Designing a minibinder against Immunity protein 50

Our target is Immunity protein 50 from Paenibacillaceae: MCEMNPYLYGEIIPSTSIGEYRLGIKLNELLNGIDVEYTLKKSRSNTFTHVVDIEGMSFFFDFSTELLIQITVSSGYKGKYKGLIGIGSILIEYKDQISYQLDKEDNDCGLFLPNAPGMWIQTAKWGDDNAPIELISVNKIHKNW

We start from this minibinder: MSENTKKRVKFAKKILKLAEEGDPNVTAIVEDNKKTGIVTLKYGIKGRNNPYILKVKKKYLEQ

Nothing here has been measured; the structures and all effects on binding are computational predictions.

Our first candidate is N49K. Asn49 sits in a binder loop and rests against the target's His142. The substitution is computed to be favorable, and it becomes the running best. The lysine forms salt bridges with the target's Asp103 and Asp106, so the gain probably comes from bringing a positive charge to an acidic loop.

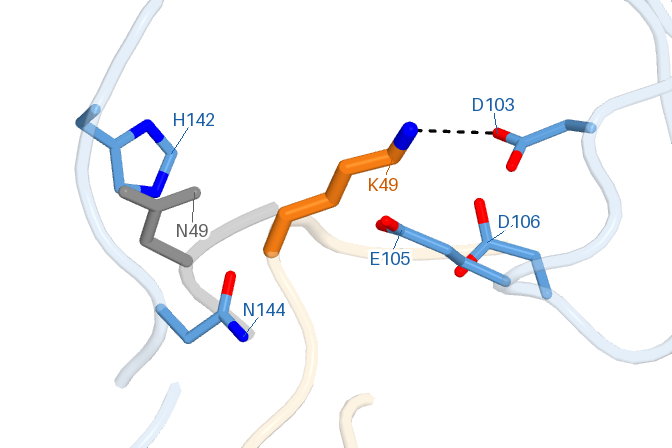
N49K, with the old side chain in gray, the new one in orange, and target residues including Asp103, Asp106 and His142 in blue. In every panel, a dashed line is a polar contact in that particular model; only those that persist from model to model count as bonds in the text.

Next comes P24E, at a binder loop proline that only grazes the target's Asn46. The predicted effect is neutral, so we keep proline. The glutamate makes a hydrogen bond to Asn46 through its backbone, which suggests that the new side chain itself has little to offer.

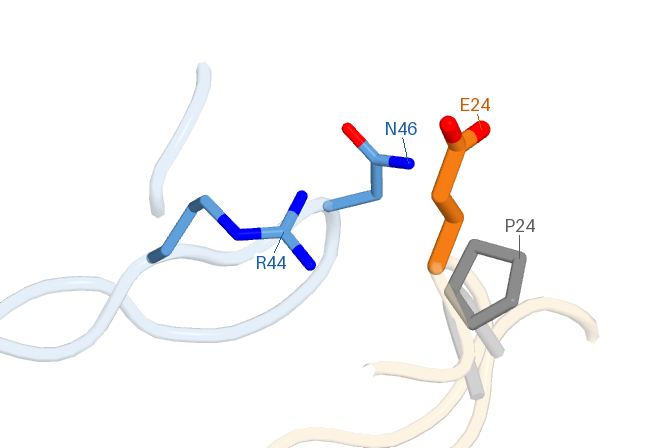
P24E beside the target's Arg44 and Asn46.

With I53L we move to the binder's third strand, where Ile53 lies against the target's Phe60, Thr72 and Leu135 and makes a backbone hydrogen bond to Gln122. This is computed to be unfavorable. Leucine keeps Phe60 and Thr72 but loses the other contacts. Isoleucine branches close to the backbone and suits strands, so shape may matter here as well as hydrophobicity.

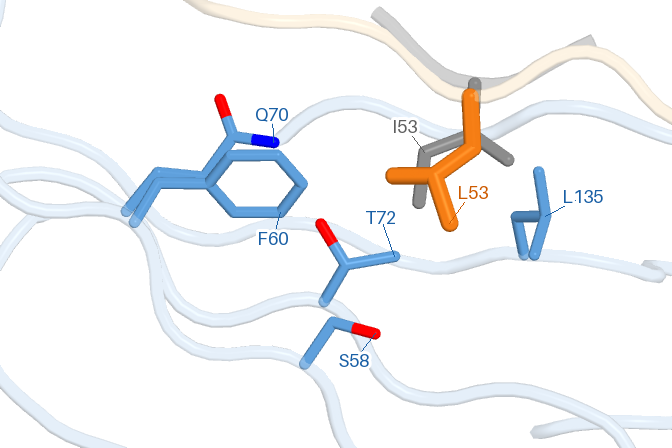
I53L among the target's Phe60, Thr72 and Leu135.

In the binder's second strand, K42R replaces a lysine that forms a salt bridge with the target's Asp53, hydrogen-bonds to Ser58 and touches Phe60. The predicted effect is negative. Arginine retains all of those partners and adds the target's Val51, so the contacts do not explain the loss.

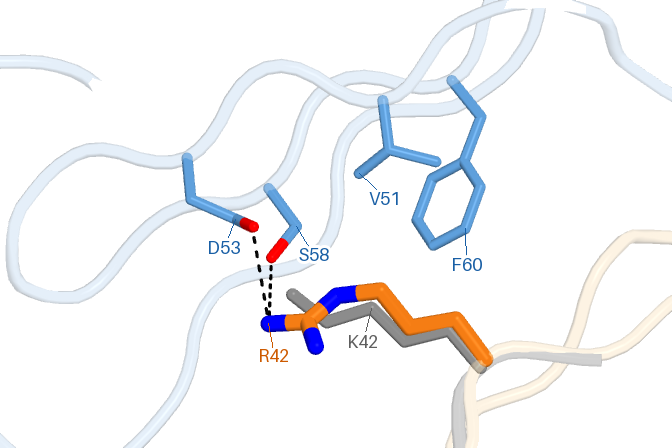
K42R with the target's Val51, Asp53, Ser58 and Phe60.

Now consider I29W, in the binder's first strand, where isoleucine nestles against the target's Lys41, Phe48 and Val51. The candidate is computed to be unfavorable. Tryptophan reaches the same residues, while the binder's Thr27 loses its hydrogen bond to the target's Ser45. The large ring may disturb its neighbors without finding a new partner.

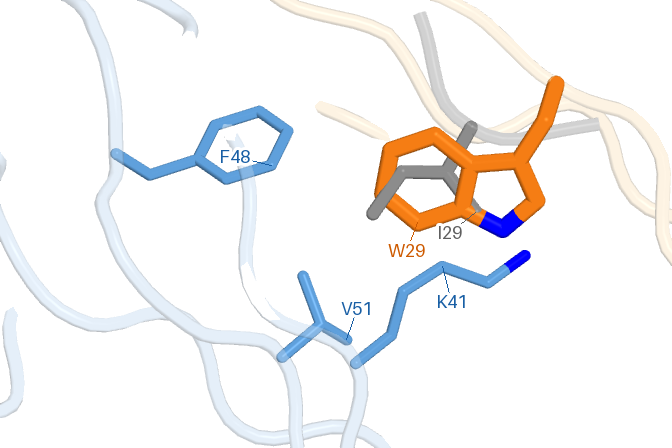
I29W against the target's Lys41, Phe48 and Val51.

K49P revisits the binder lysine that pairs with the target's Asp103 and Asp106. Here the predicted effect is negative, and Lys49 stays. Proline only brushes the target's Gln70, Lys140, Ile141 and Trp145. Losing the charge is a likely cause, consistent with lysine's advantage over asparagine, though proline may also constrain the loop.

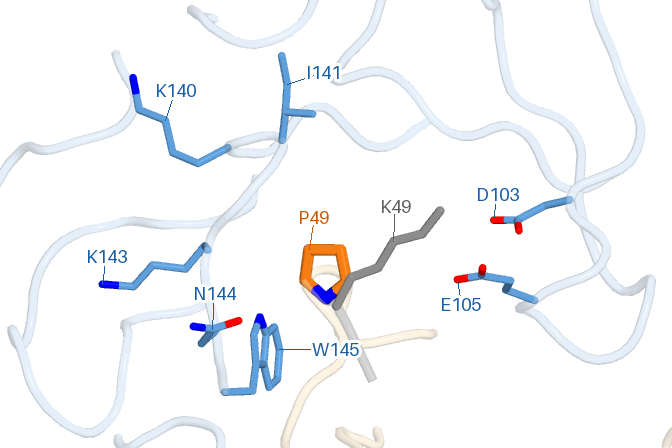
K49P near the target's Asp103, Lys140, Ile141 and Trp145.

In the same binder loop we have P51R. Pro51 contacts the target's Phe48, Phe60, Ile69, Gln70 and Trp145, with a backbone hydrogen bond to Gln70. The substitution is computed to be favorable and joins Lys49 in the running best. Arginine keeps only Phe60 and Gln70, including that hydrogen bond, but the binder shifts on the target. Binder Arg8 gains a salt bridge to the target's Glu134 and a hydrogen bond to the backbone of Thr123, so the benefit may come from the new seating as a whole.

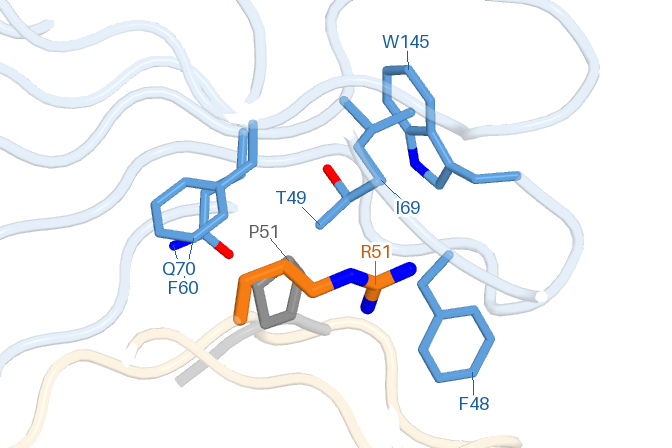
P51R with the target's Phe48, Phe60, Ile69, Gln70 and Trp145.

N25H changes a binder loop asparagine that has only slight contact with the target's Phe48. Predicted binding is essentially unchanged, and Asn25 remains. Histidine finds no lasting partner, so presumably little is lost or gained.

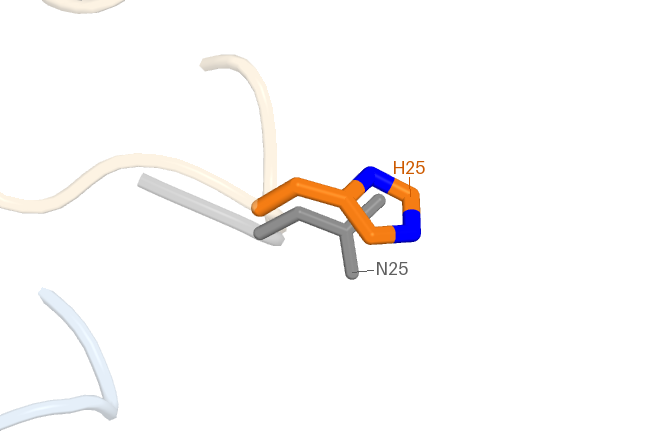
N25H, with no target residue near enough to show.

What about R48W? Arg48, in a binder loop, forms a salt bridge with the target's Asp106. The exchange is computed to be neutral, leaving the running best as it is. Tryptophan lies against the target's Asp106 and Asn107, and this packing may make up for the missing charge pair.

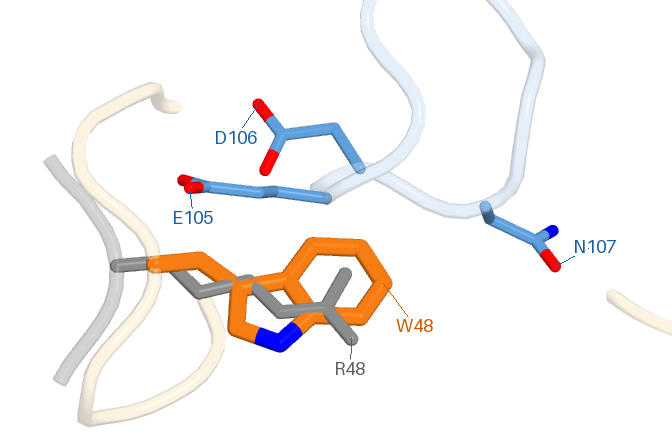
R48W beside the target's Glu105, Asp106 and Asn107.

R8W takes us to the binder's first helix. Arg8 hydrogen-bonds to the target backbone at Thr123 and Ala124, leans on Trp126 and pairs with Glu134. The predicted effect is negative. Tryptophan touches the target's Gln122 and Trp126 but makes none of those polar bonds, and binder Leu54 loses contact with Trp126. An aromatic surface seems a poor replacement for arginine's charge and multiple hydrogen-bond donors.

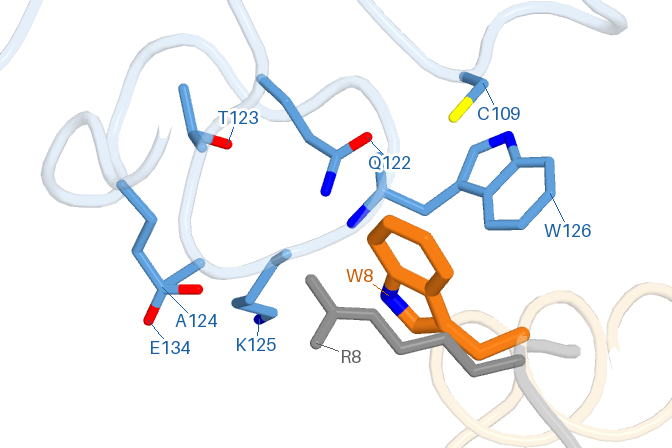
R8W among the target's Gln122, Thr123, Ala124, Trp126 and Glu134.

We return to binder Pro24 with P24N, the proline now having no stable contact with the target. The predicted effect is neutral, and we keep proline. Asparagine makes no stable contact either. Together with the glutamate result, this suggests a tolerant position at the edge of the interface.

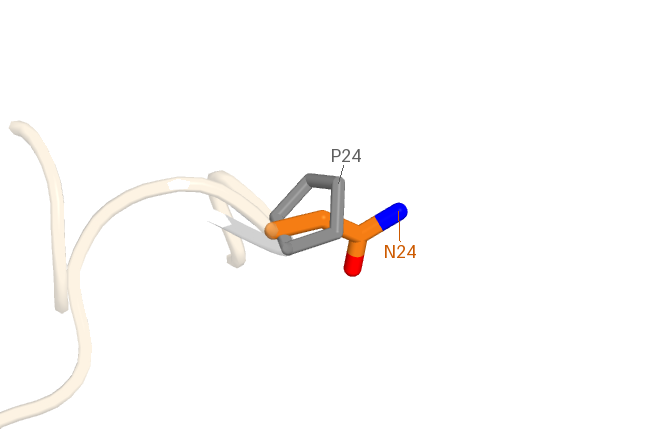
P24N, with no target residue within drawing distance.

V26A alters a valine in the binder's first strand that just skims the target's Ser45. It is computed to be strongly unfavorable. Alanine skims Ser45 too, but elsewhere the binder's Asn4, Phe11 and Asn50 lose contacts with the target's Lys125, Trp126 and Asp106, respectively. Such scattered losses suggest that valine supports the binder's own fold, and through it the placement of other residues.

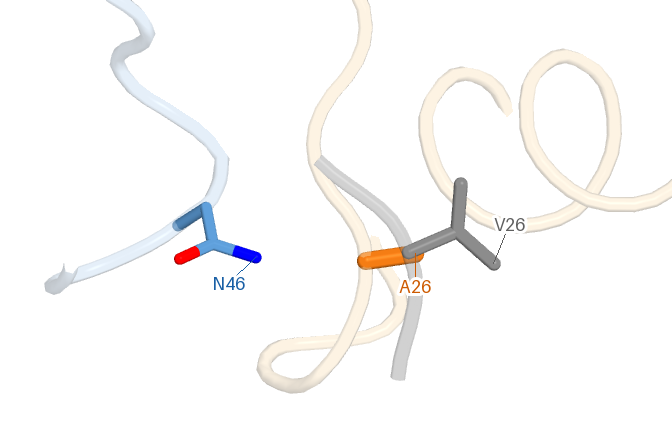
V26A near the target's Asn46.

In I45V, the original is an isoleucine in the binder's second strand, in marginal contact with the target's Phe48. This candidate is computed to be neutral and is not carried forward. Valine has no persistent target contact, and binder Glu31 loses its salt bridge to the target's Lys41. Apparently neither change costs much.

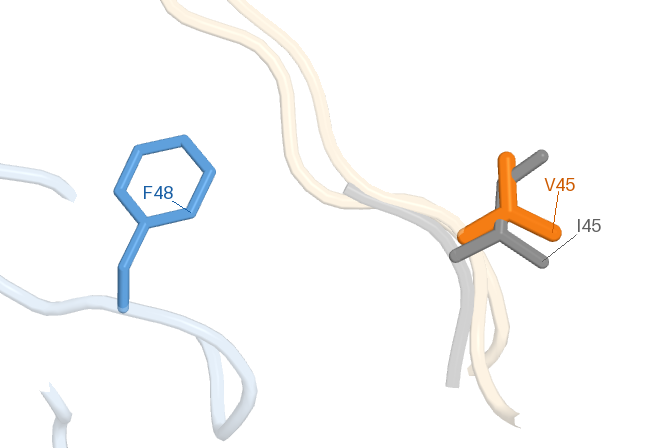
I45V beside the target's Phe48.

Back in the binder's first helix, N4A replaces an asparagine that hydrogen-bonds to the target backbone at Ala124 and Trp126 and rests on Lys125. The effect on predicted binding is negative. Alanine holds none of these contacts, and binder Leu54 also slips off Trp126. The likely reason is that a methyl group cannot supply the hydrogen bonds of an amide.

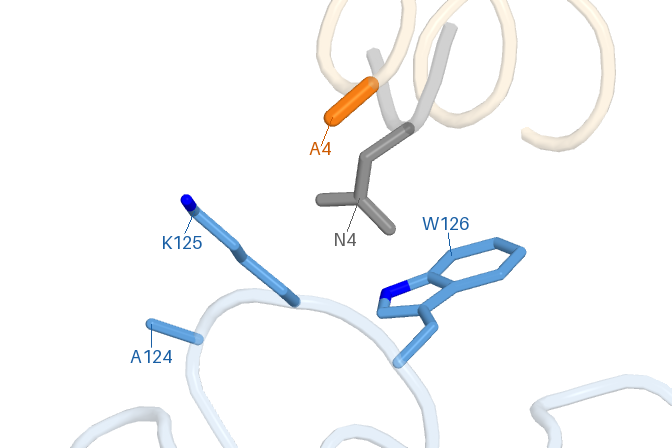
N4A with the target's Ala124, Lys125 and Trp126.

Farther along that helix is F11M, where phenylalanine sits against the target's Trp126. The predicted effect is positive, so Met11 enters the running best alongside Lys49 and Arg51. Methionine still touches Trp126, while binder Arg51 gains packing against the target's Thr47 and Phe48 and a hydrogen bond to the Thr47 backbone. The flexible side chain may let the binder settle better, even though its Arg8 gives up the bond to the target's Thr123.

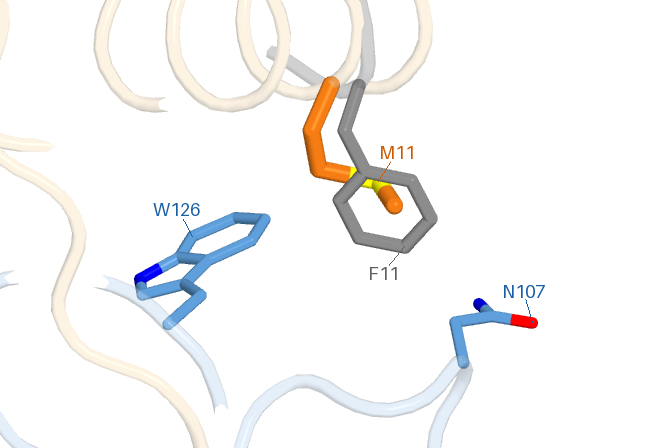
F11M near the target's Asn107 and Trp126.

T27S concerns the binder's first strand, where threonine hydrogen-bonds to the target's Ser45 and Thr47 and fits against both, as well as Phe48. The computed effect is neutral, and Thr27 stays. Serine keeps Phe48 and bonds to the backbone of the target's Thr49, so one set of polar contacts may stand in for another.

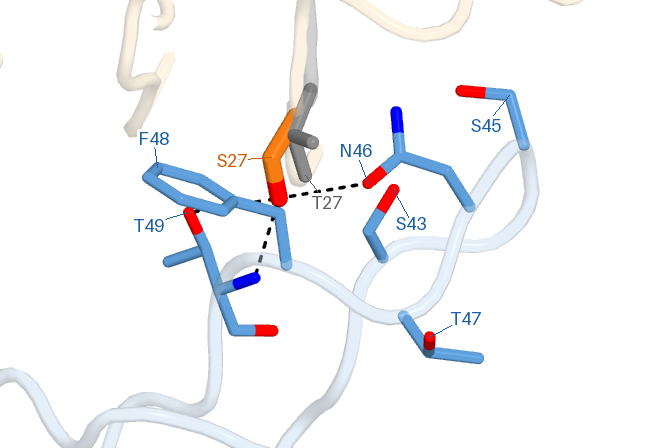
T27S among the target's Ser45, Thr47, Phe48 and Thr49.

With R48M we look again at the binder loop arginine paired with the target's Asp106. The predicted effect is strongly negative. The binder can no longer be placed reliably on the target, so we have no new contacts to read. Losing the salt bridge is unlikely to be the whole story, since tryptophan was tolerated in an earlier running best. Perhaps the site needs a broad, flat group, which arginine and tryptophan have and methionine lacks.

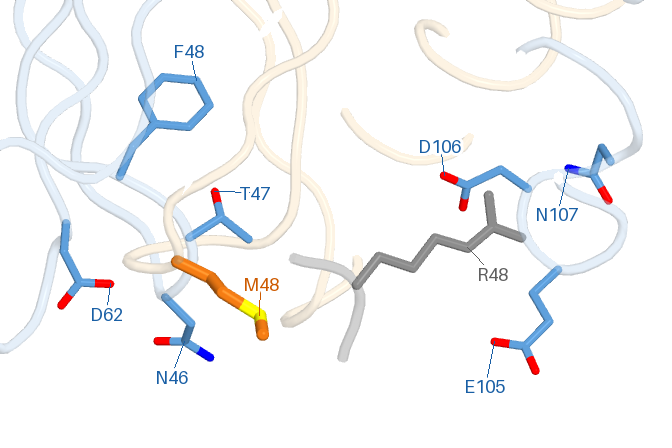
R48M laid onto the earlier design's pose, with target residues including Glu105, Asp106 and Asn107.

Y43K changes a tyrosine in the binder's second strand that lightly brushes the target's Phe48. This substitution is computed to be very unfavorable, and no dependable bound arrangement emerges. So faint a contact hardly explains the result. The ring may instead brace the binder's fold in a way that a charged, flexible lysine cannot.

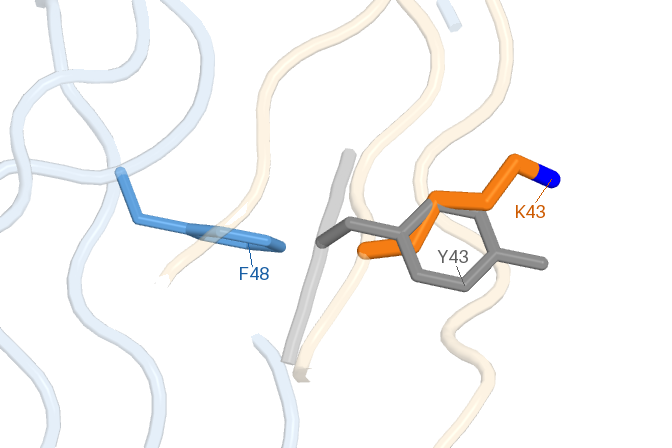
Y43K near the target's Phe48.

K7F replaces a lysine in the binder's first helix that lies along the target's Trp126. Its predicted effect is negative. Phenylalanine also touches Trp126, but across the interface binder Arg51 loses its hold on the target's Thr47, and binder Thr27 its packing against Ser45. The rigid ring may nudge the binder out of position.

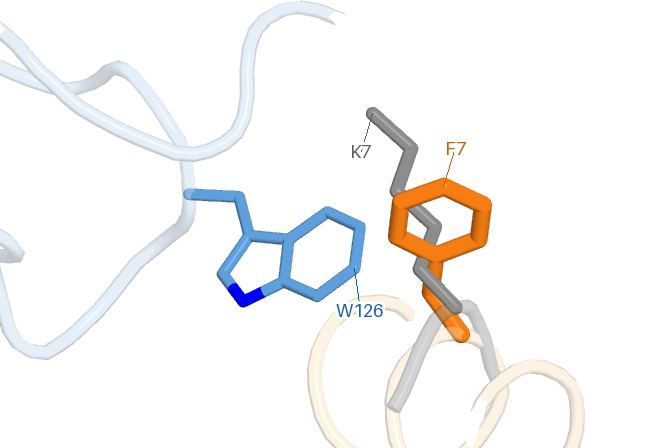
K7F beside the target's Trp126.

The best design overall therefore carries N49K, P51R and F11M, and its predicted binding is far more favorable than that of the start.

Here is its sequence: MSENTKKRVKMAKKILKLAEEGDPNVTAIVEDNKKTGIVTLKYGIKGRKNRYILKVKKKYLEQ

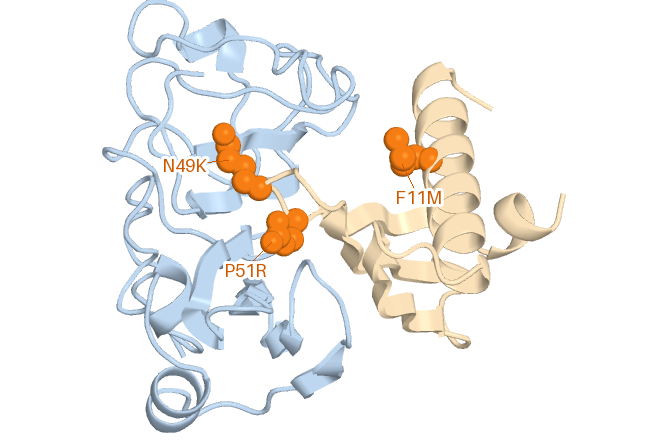
The final complex, with the target in pale blue, the binder in pale orange, and the side chains changed by F11M, N49K and P51R as orange spheres.

So what does this target want from a binder? Around the target's Trp126, the predictions favor a helix that combines polar anchors with flexible packing. The binder's Asn4 and Arg8 hydrogen-bond to the target backbone, and Arg8 also pairs with the target's Glu134. Binder Lys7, Met11 and, from the third strand, Leu54 lie against Trp126. Aromatic residues are less favorable at binder positions 7, 8 and 11.

On the target surface around Phe48, Val51 and Phe60, the predictions favor isoleucine at binder positions 29 and 53, a small hydroxyl side chain at 27, arginine over proline at 51, and lysine over arginine at 42, opposite the target's Asp53. Near the target's acidic loop they favor arginine or tryptophan at binder position 48 and lysine at 49. In the final model it is Arg48 that pairs with the target's Asp106, joined by hydrogen bonds from binder Asn50 and Tyr52, while Lys49 rests on the target's Ile141.

Above all, the predictions advise against methionine at binder position 48, shrinking Val26 to alanine, and turning Tyr43 into lysine. Those last two binder residues scarcely meet the target, which reminds us that a position with little contact is not necessarily free to change.